The starting design was a 123-residue nanobody modelled against AdhR, a bacterial helix-turn-helix transcriptional regulator. None of the binders described here was made or assayed; their structures and binding effects were all computed.

Target sequence: MNYHIGEFSKKVELSIDTLRYYEKIGLIHPERDDINRRIYCERDISWLNFIFRLKATNMPIKQIQYYSKLRYMGDITLKERLKLLEKQMNRLHIQKNNIEENILHLERKIGIYKEKIKKQEVNK

Starting nanobody: QWQLVESGGGLVQAGGSLRLSCTASGFTLRNFNVGWYRQTAGNEREWVAFIFTNGDTVYADSVKGRFTISRDNAKNTVYLQMNSLKPEDTAVYYCAARKPSRGDYEPSPESYWGQGTPVTVSS

Predicted structure:
Amino acid sequence: MNYHIGEFSKKVELSIDTLRYYEKIGLIHPERDDINRRIYCERDISWLNFIFRLKATNMPIKQIQYYSKLRYMGDITLKERLKLLEKQMNRLHIQKNNIEENILHLERKIGIYKEKIKKQEVNK
Amino acid sequence: QWQLVESGGGLVQAGGSLRLSCTASGFTLRNFNVGWYRQTAGNEREWVAFIFTNGDTVYADSVKGRFTISRDNAKNTVYLQMNSLKPEDTAVYYCAARKPSRGDYEPSPESYWGQGTPVTVSS
Repeated sequence: MNYHIGEFSKKVELSIDTLRYYEKIGLIHPERDDINRRIYCERDISWLNFIFRLKATNMPIKQIQYYSKLRYMGDITLKERLKLLEKQMNRLHIQKNNIEENILHLERKIGIYKEKIKKQEVNK
Repeated sequence: QWQLVESGGGLVQAGGSLRLSCTASGFTLRNFNVGWYRQTAGNEREWVAFIFTNGDTVYADSVKGRFTISRDNAKNTVYLQMNSLKPEDTAVYYCAARKPSRGDYEPSPESYWGQGTPVTVSS
């Protein structure tokens, strides 16, 4: 099913201005019809959803832009796109380890304060 | 019949420059994404640089900062300016015009290729 920008805007819940901006910065590349109107399809919905997942991983905007250009070139860039995703996965693993370490440190501190409070209650 | 014709290849010393041209006849490049590709003997053809209909460009890591792709729609021509050439850049260079792709879905249903222009970079 094909959508013009107004219908697509409602379908994906993004303003027309946001869609034009995404095109300007290279995140999306819609096709054009015979009279140069933007045409979107179901595959563009799936692509937008994937962009939002990449953004949620805190992928740098320049890397998302580069990934998008490669994606719109088709299968010839599969290896390059894989490298970008693997790099982001490694970045996420580093972040996960840092969060786990911080949780452990905070748990120790919380435990210390709970014991101090218990001793104060007992000695009252 | 529609054709793409590459020109500008040749022999050049390392560190030198060449400008390749890719001119279409029989169809209008304005509506196509255009790429430059290269192939060495016994290897698969690899992409080098790509220019979208909106003017955005992308380059392979091996040529970033040295090669520049550009488009002149009035002349129906796409160029590849190759600077700081290395012996590793020796290859037959091809241009190809492709209809805009939906990415990883049916990415290149219509592609027009040139015959290639050889580039030799001597050390």

Residues are numbered sequentially along each chain, not by an antibody scheme. The nanobody sat mainly against the target's stretch from Tyr66 to Glu80. From its framework, Tyr37 rested on target Ile76, while Trp47 lay across target Leu70, Met73, Ile76, Thr77 and Glu80, hydrogen bonding to the last. In CDR2, Phe50 met target Met73, Phe52 fitted against target His29, Lys69 and Tyr72, and Val58 covered target Tyr66, Lys69 and Met73. Binder Asp56 and the backbone of Thr57 also engaged that lysine. In CDR3, Arg102 formed salt bridges with target Glu31 and Asp44, and both it and binder Tyr105 leaned on target Arg43.

The predicted effect of R102Y+G103E was reduced target engagement relative to the starting design. Binder Arg102 had lain against target Glu31, Cys41 and Arg43, and binder Gly103 had grazed target Arg71 and Tyr72. The variant could not be placed reliably, so the contacts did not reveal which substitution was responsible.

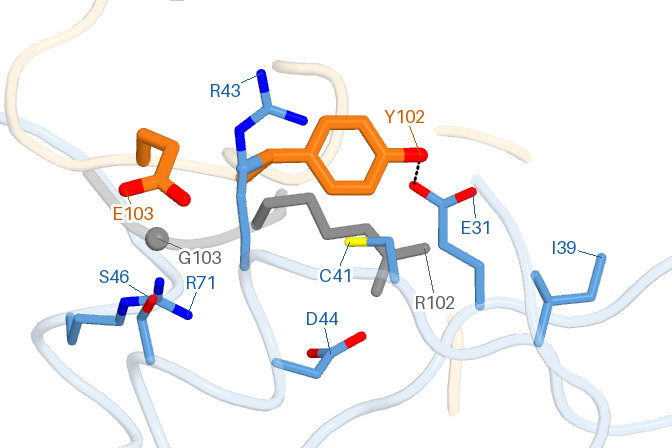
R102Y+G103E near target Glu31, Arg43, Asp44 and Arg71, with old side chains in gray, new ones in orange and target residues in blue. These views use one predicted model apiece and draw its polar contacts as dashes; the description keeps to bonds found in a majority of the models.

The binder with F50L was a weaker predicted hit than the starting design, which remained the current lead. No dependable pose emerged. Leucine is hydrophobic too, but presumably could not replace the broad ring that binder Phe50 had offered target Met73, a common pairing for methionine.

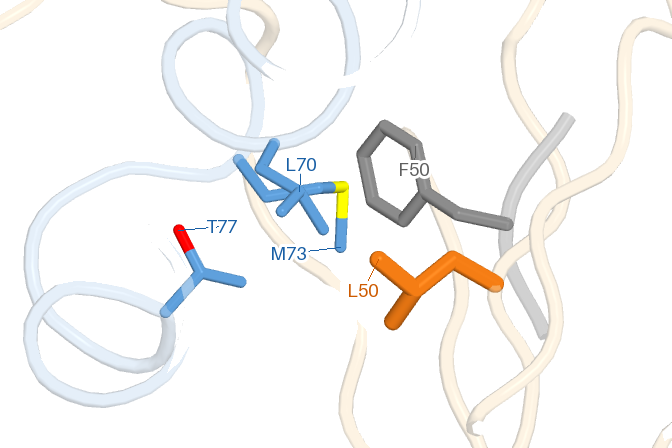
F50L beside target Leu70, Met73 and Thr77.

In terms of predicted binding, R102G+Y105S made the binder superior to the current lead, and both substitutions were carried forward. Binder Gly102 only brushed target Arg43, Arg71 and Tyr72, and Ser105 made no lasting contact. The old salt bridges went, as did the contact of binder Val58 with target Met73, but other CDR3 residues engaged: Arg98 hydrogen bonded to the backbone of target Tyr72, Pro100 settled on target Glu31, and Ser101 hydrogen bonded to that glutamate. Removing bulk and a positive charge beside target Arg43 may have let the loop seat better.

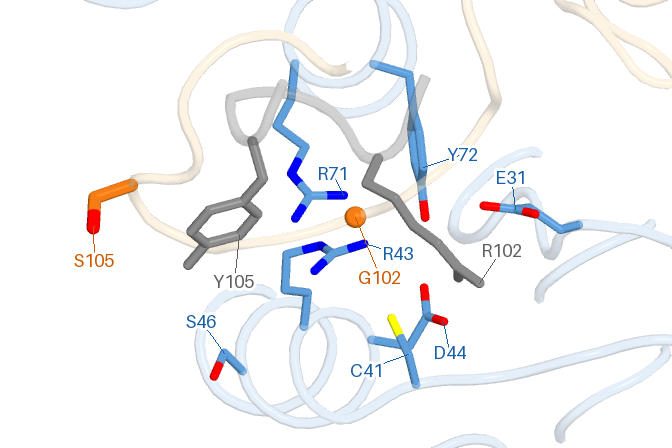
R102G+Y105S among target Glu31, Arg43, Asp44, Arg71 and Tyr72.

Introducing F50M+V58S gave a large decline in predicted binding. The binder gave up the ring on target Met73 and exchanged the valine on target Tyr66 and Lys69 for a small polar residue. With no trustworthy pose, lost nonpolar packing was a plausible cause, though it could not be assigned to either site.

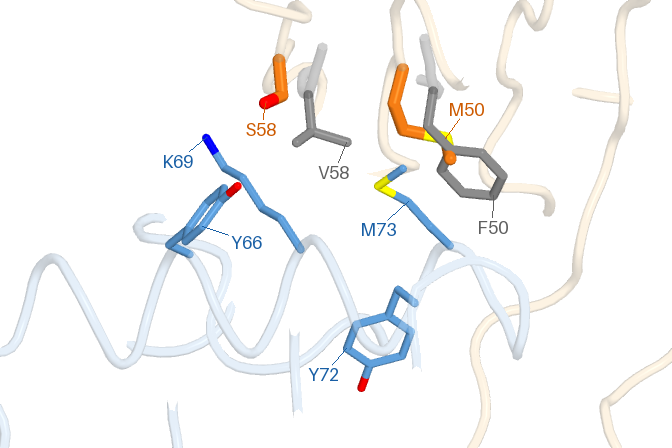
F50M+V58S with target Tyr66, Lys69, Tyr72 and Met73.

The computed effect of F50S+S101F was sharply reduced engagement relative to the current lead. Serine offered target Met73 little surface, and phenylalanine lacked the hydroxyl with which binder Ser101 had bonded to target Glu31. Either loss might explain why the variant found no convincing position.

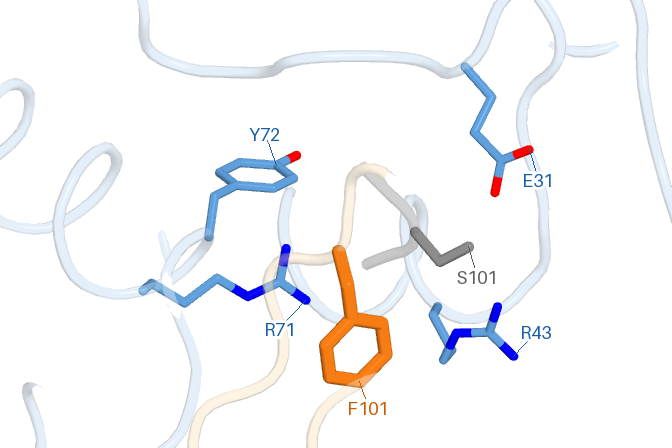
S101F, with the variant laid onto the earlier design's pose, near target Glu31, Arg43, Arg71 and Tyr72.

The binder with F50L+P100F was predicted to be a far weaker hit than the current lead. Its placement was uncertain. F50L had already fared poorly alone, and replacing binder Pro100 on target Glu31 with a bulky aromatic residue may also have disturbed the loop's shape.

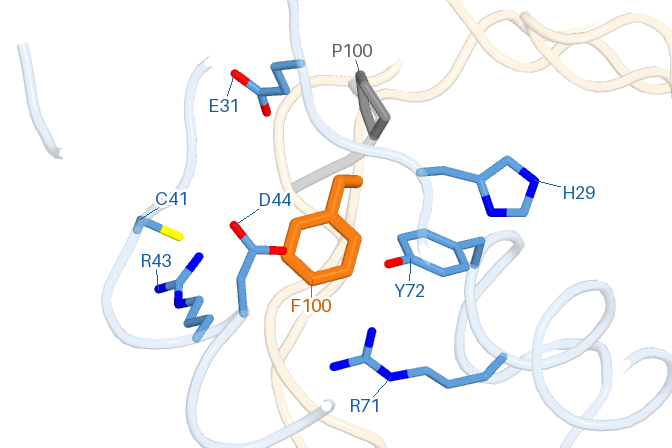
P100F amid target His29, Glu31, Arg43 and Tyr72.

For modelled binding, F52E left the binder far inferior to the current lead. The ring of binder Phe52 had nestled among target His29, Lys69 and Tyr72. Glutamate could in principle pair with the lysine, but no reliable pose resulted, suggesting that this site valued packing over a complementary charge.

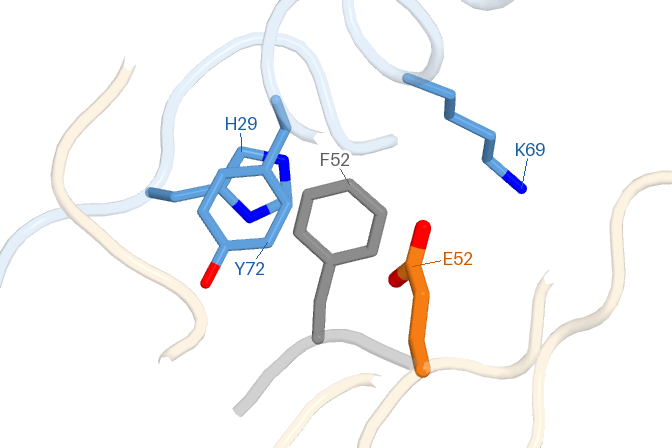
F52E beside target His29, Lys69 and Tyr72.

Introducing F52W+G103Y brought a steep decline in expected binding. Tryptophan kept binder position 52 aromatic but may have been too large, while tyrosine replaced a flexible glycine that had only skimmed target Arg71. No credible pose was available to separate these possibilities.

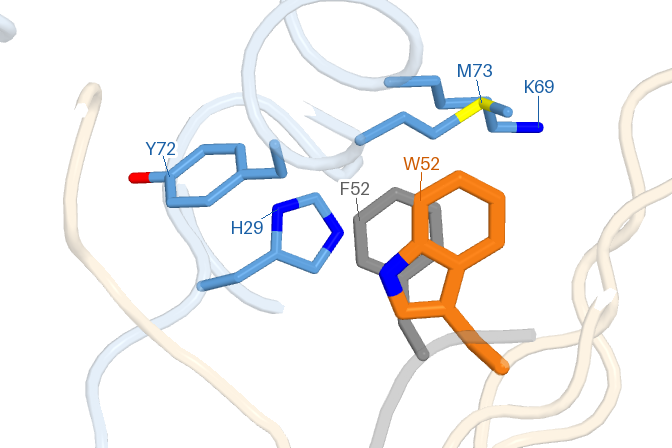
F52W with target His29, Lys69, Tyr72 and Met73.

The predicted effect of N54S+K99R was improved engagement, and this variant became the current lead. Binder Lys99 had hardly reached target Glu31, whereas Arg99 formed a salt bridge with it, perhaps helped by its longer reach and forked, charged tip. Binder position 54 stayed peripheral, keeping a faint contact with target His29 and losing one with target Glu23. The salt bridge was a plausible contributor, although neither substitution was tried alone.

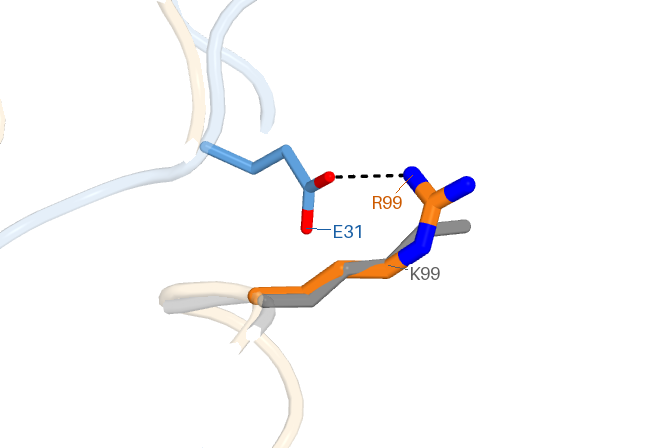
K99R next to target Glu31.

The binder with R30H+D104Y was a weaker computed hit than the current lead. Binder Asp104 had formed a salt bridge with target Arg81, while the neutral tyrosine merely grazed target Arg43. In CDR1, His30 lost a marginal contact with target Asn36. The missing charge pair seemed the likelier cost.

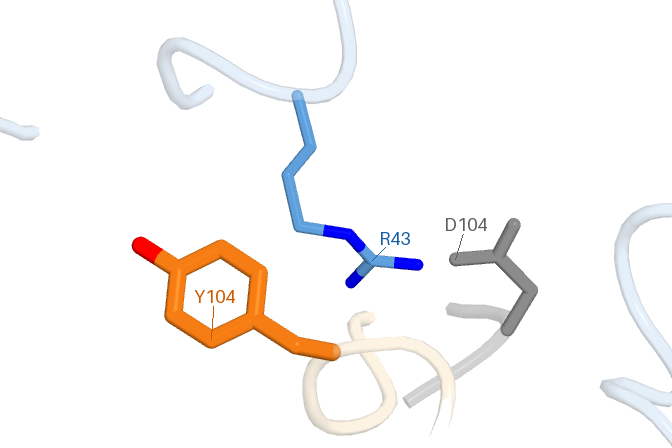
D104Y near target Arg43, with the old binder laid onto the new pose.

In terms of predicted binding, R98L+S101V made the binder far inferior to the current lead. Binder Leu98 still lay on target Met73 but could not bond to the backbone of target Tyr72, and binder Val101 lost the serine's hydrogen bonds to target Glu31 and Arg43. Binder Thr57 and Val58 also lost their holds on the target. New contacts from binder Tyr37, Arg45 and Asp56 did not compensate, suggesting that CDR3 relied on its polar anchors.

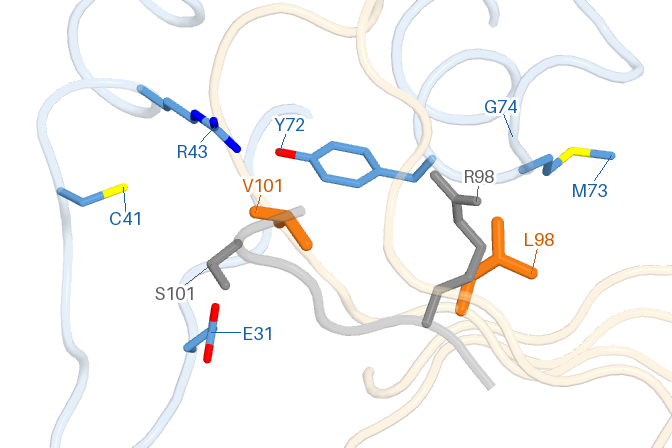
R98L+S101V with target Glu31, Arg43, Tyr72 and Met73.

Introducing F50Y+F52Y produced a decline in modelled binding. Binder Tyr50 stayed on target Met73 and bonded to the backbone of target Tyr72; binder Tyr52 bonded to the backbone of target Lys69 but no longer packed against Tyr72. Binder Asp56 gained a salt bridge to that lysine. Burying a hydroxyl costs its contacts with water, and the new bonds may not have repaid that price.

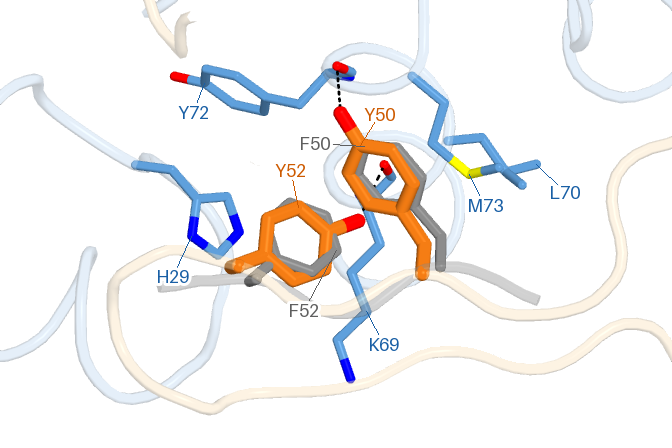
F50Y+F52Y against target His29, Lys69, Tyr72 and Met73.

The computed effect of G102R was greatly reduced engagement relative to the current lead. The restored arginine put its positive charge close to target Arg43 without recovering the original salt bridges. Although binder Asp56 and Val58 gained packing, this single substitution supported the idea that glycine had relieved repulsion or crowding.

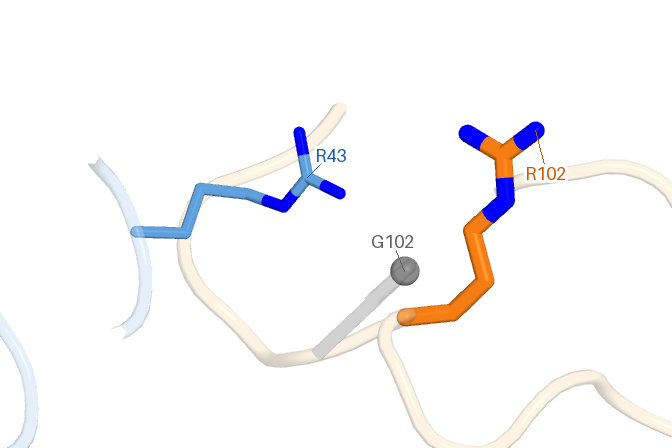
G102R beside target Arg43.

The binder with R98Q+G102R was a weaker predicted hit than the current lead. Here the pose moved, and binder Arg102 reached target Cys41 and formed a salt bridge with target Glu31, while binder Arg99 and Pro100 lost that glutamate. Binder Gln98 bonded to the target backbone at Met73 instead of Tyr72. Despite added contacts from binder Asp56 and Glu106, the rearrangement appeared to trade away more than it supplied.

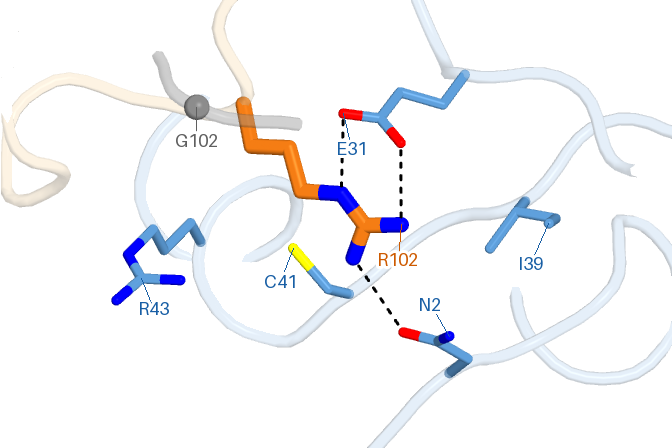
G102R among target Glu31, Ile39, Cys41 and Arg43.

For expected binding, R98S+P109G left the binder far inferior to the current lead. Serine was probably too short to reproduce the contacts of binder Arg98 with target Tyr72 and Met73. Binder Pro109 had no persistent target contact, but glycine there may have loosened CDR3. Without a reliable pose, both ideas remained tentative.

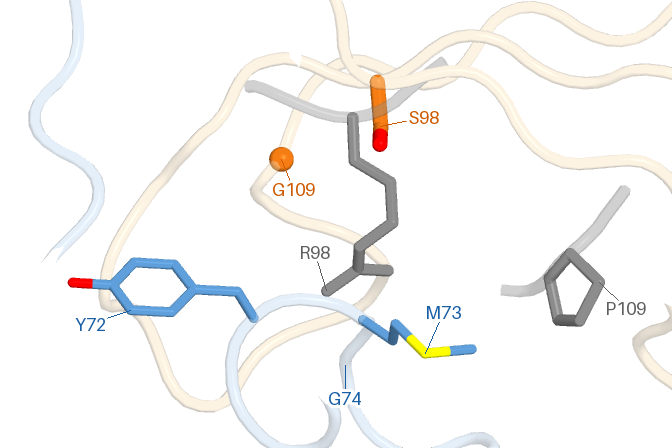
R98S+P109G with target Tyr72, Met73 and Gly74.

Introducing F52Y+R99K led to a large decline in predicted binding. Binder Tyr52 kept its packing and added a hydrogen bond to the backbone of target Lys69, but binder Lys99 lost the salt bridge to target Glu31. Elsewhere on the binder, Arg45 replaced Trp47 on target Ile76, Thr57 lost its bond to target Lys69, and Val58 left target Tyr66. The result was consistent with a preference for arginine at 99, though the tyrosine may have shared the blame.

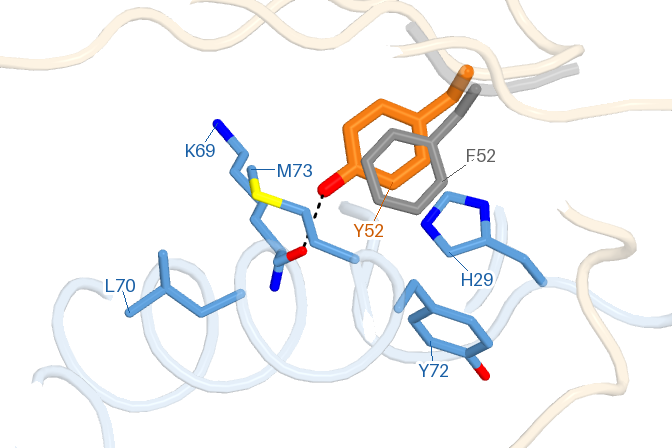
F52Y near target His29, Lys69, Tyr72 and Met73.

The predicted effect of S111D was improved engagement relative to the current lead, and the substitution was kept. Neither serine nor aspartate at binder position 111 held a contact with the target. Binder Glu106 came to rest against target Asp75, adding packing but bringing two negative charges together, so the contacts did not clearly explain the gain.

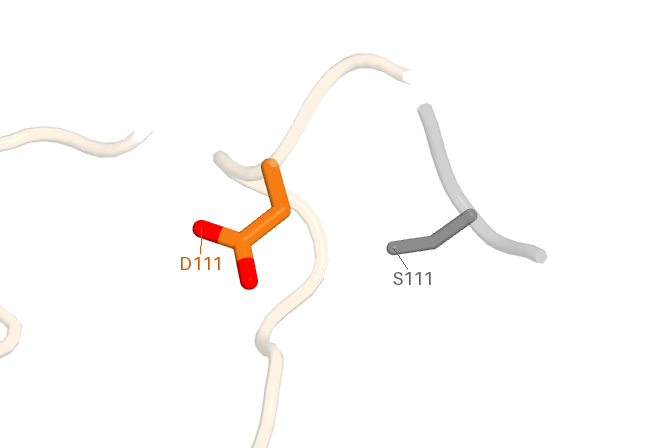
S111D, with the old binder laid onto the new pose and no target residue close enough to be drawn.

The best design overall carried N54S+K99R+R102G+Y105S+S111D. Its predicted binding was far better than that of the starting design, with moderate confidence in the modelled interface.

Final nanobody: QWQLVESGGGLVQAGGSLRLSCTASGFTLRNFNVGWYRQTAGNEREWVAFIFTSGDTVYADSVKGRFTISRDNAKNTVYLQMNSLKPEDTAVYYCAARRPSGGDSEPSPEDYWGQGTPVTVSS

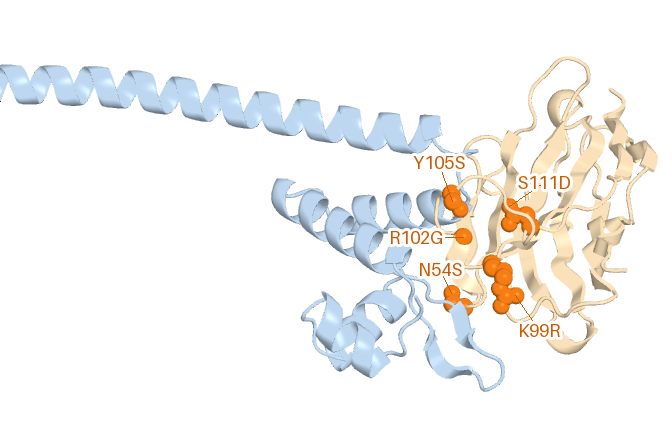
The whole final complex, with the target in pale blue, the binder in pale orange and side chains that differ from the start as orange spheres.

Taken together, the predictions favored a largely nonpolar binder surface over target Tyr66 to Glu80: Phe50 on target Met73, Phe52 among target His29, Lys69 and Tyr72, and Val58 alongside. Framework Tyr37 and Trp47 completed it, though neither was varied. Every variant that replaced either phenylalanine fared worse, even with another aromatic residue.

In CDR3, the predictions favored well-placed polar groups: Arg98 reaching the backbone of target Tyr72, Arg99 and Ser101 flanking Pro100 around target Glu31, and Asp104 pairing with target Arg71 and Arg81. Most of that evidence came from paired substitutions, whereas single ones supported binder Gly102 and Asp111. The changes they disfavored were swapping these polar anchors for nonpolar or much shorter side chains, adding bulk at binder positions 100 to 103, and placing a positive charge at position 102 beside target Arg43.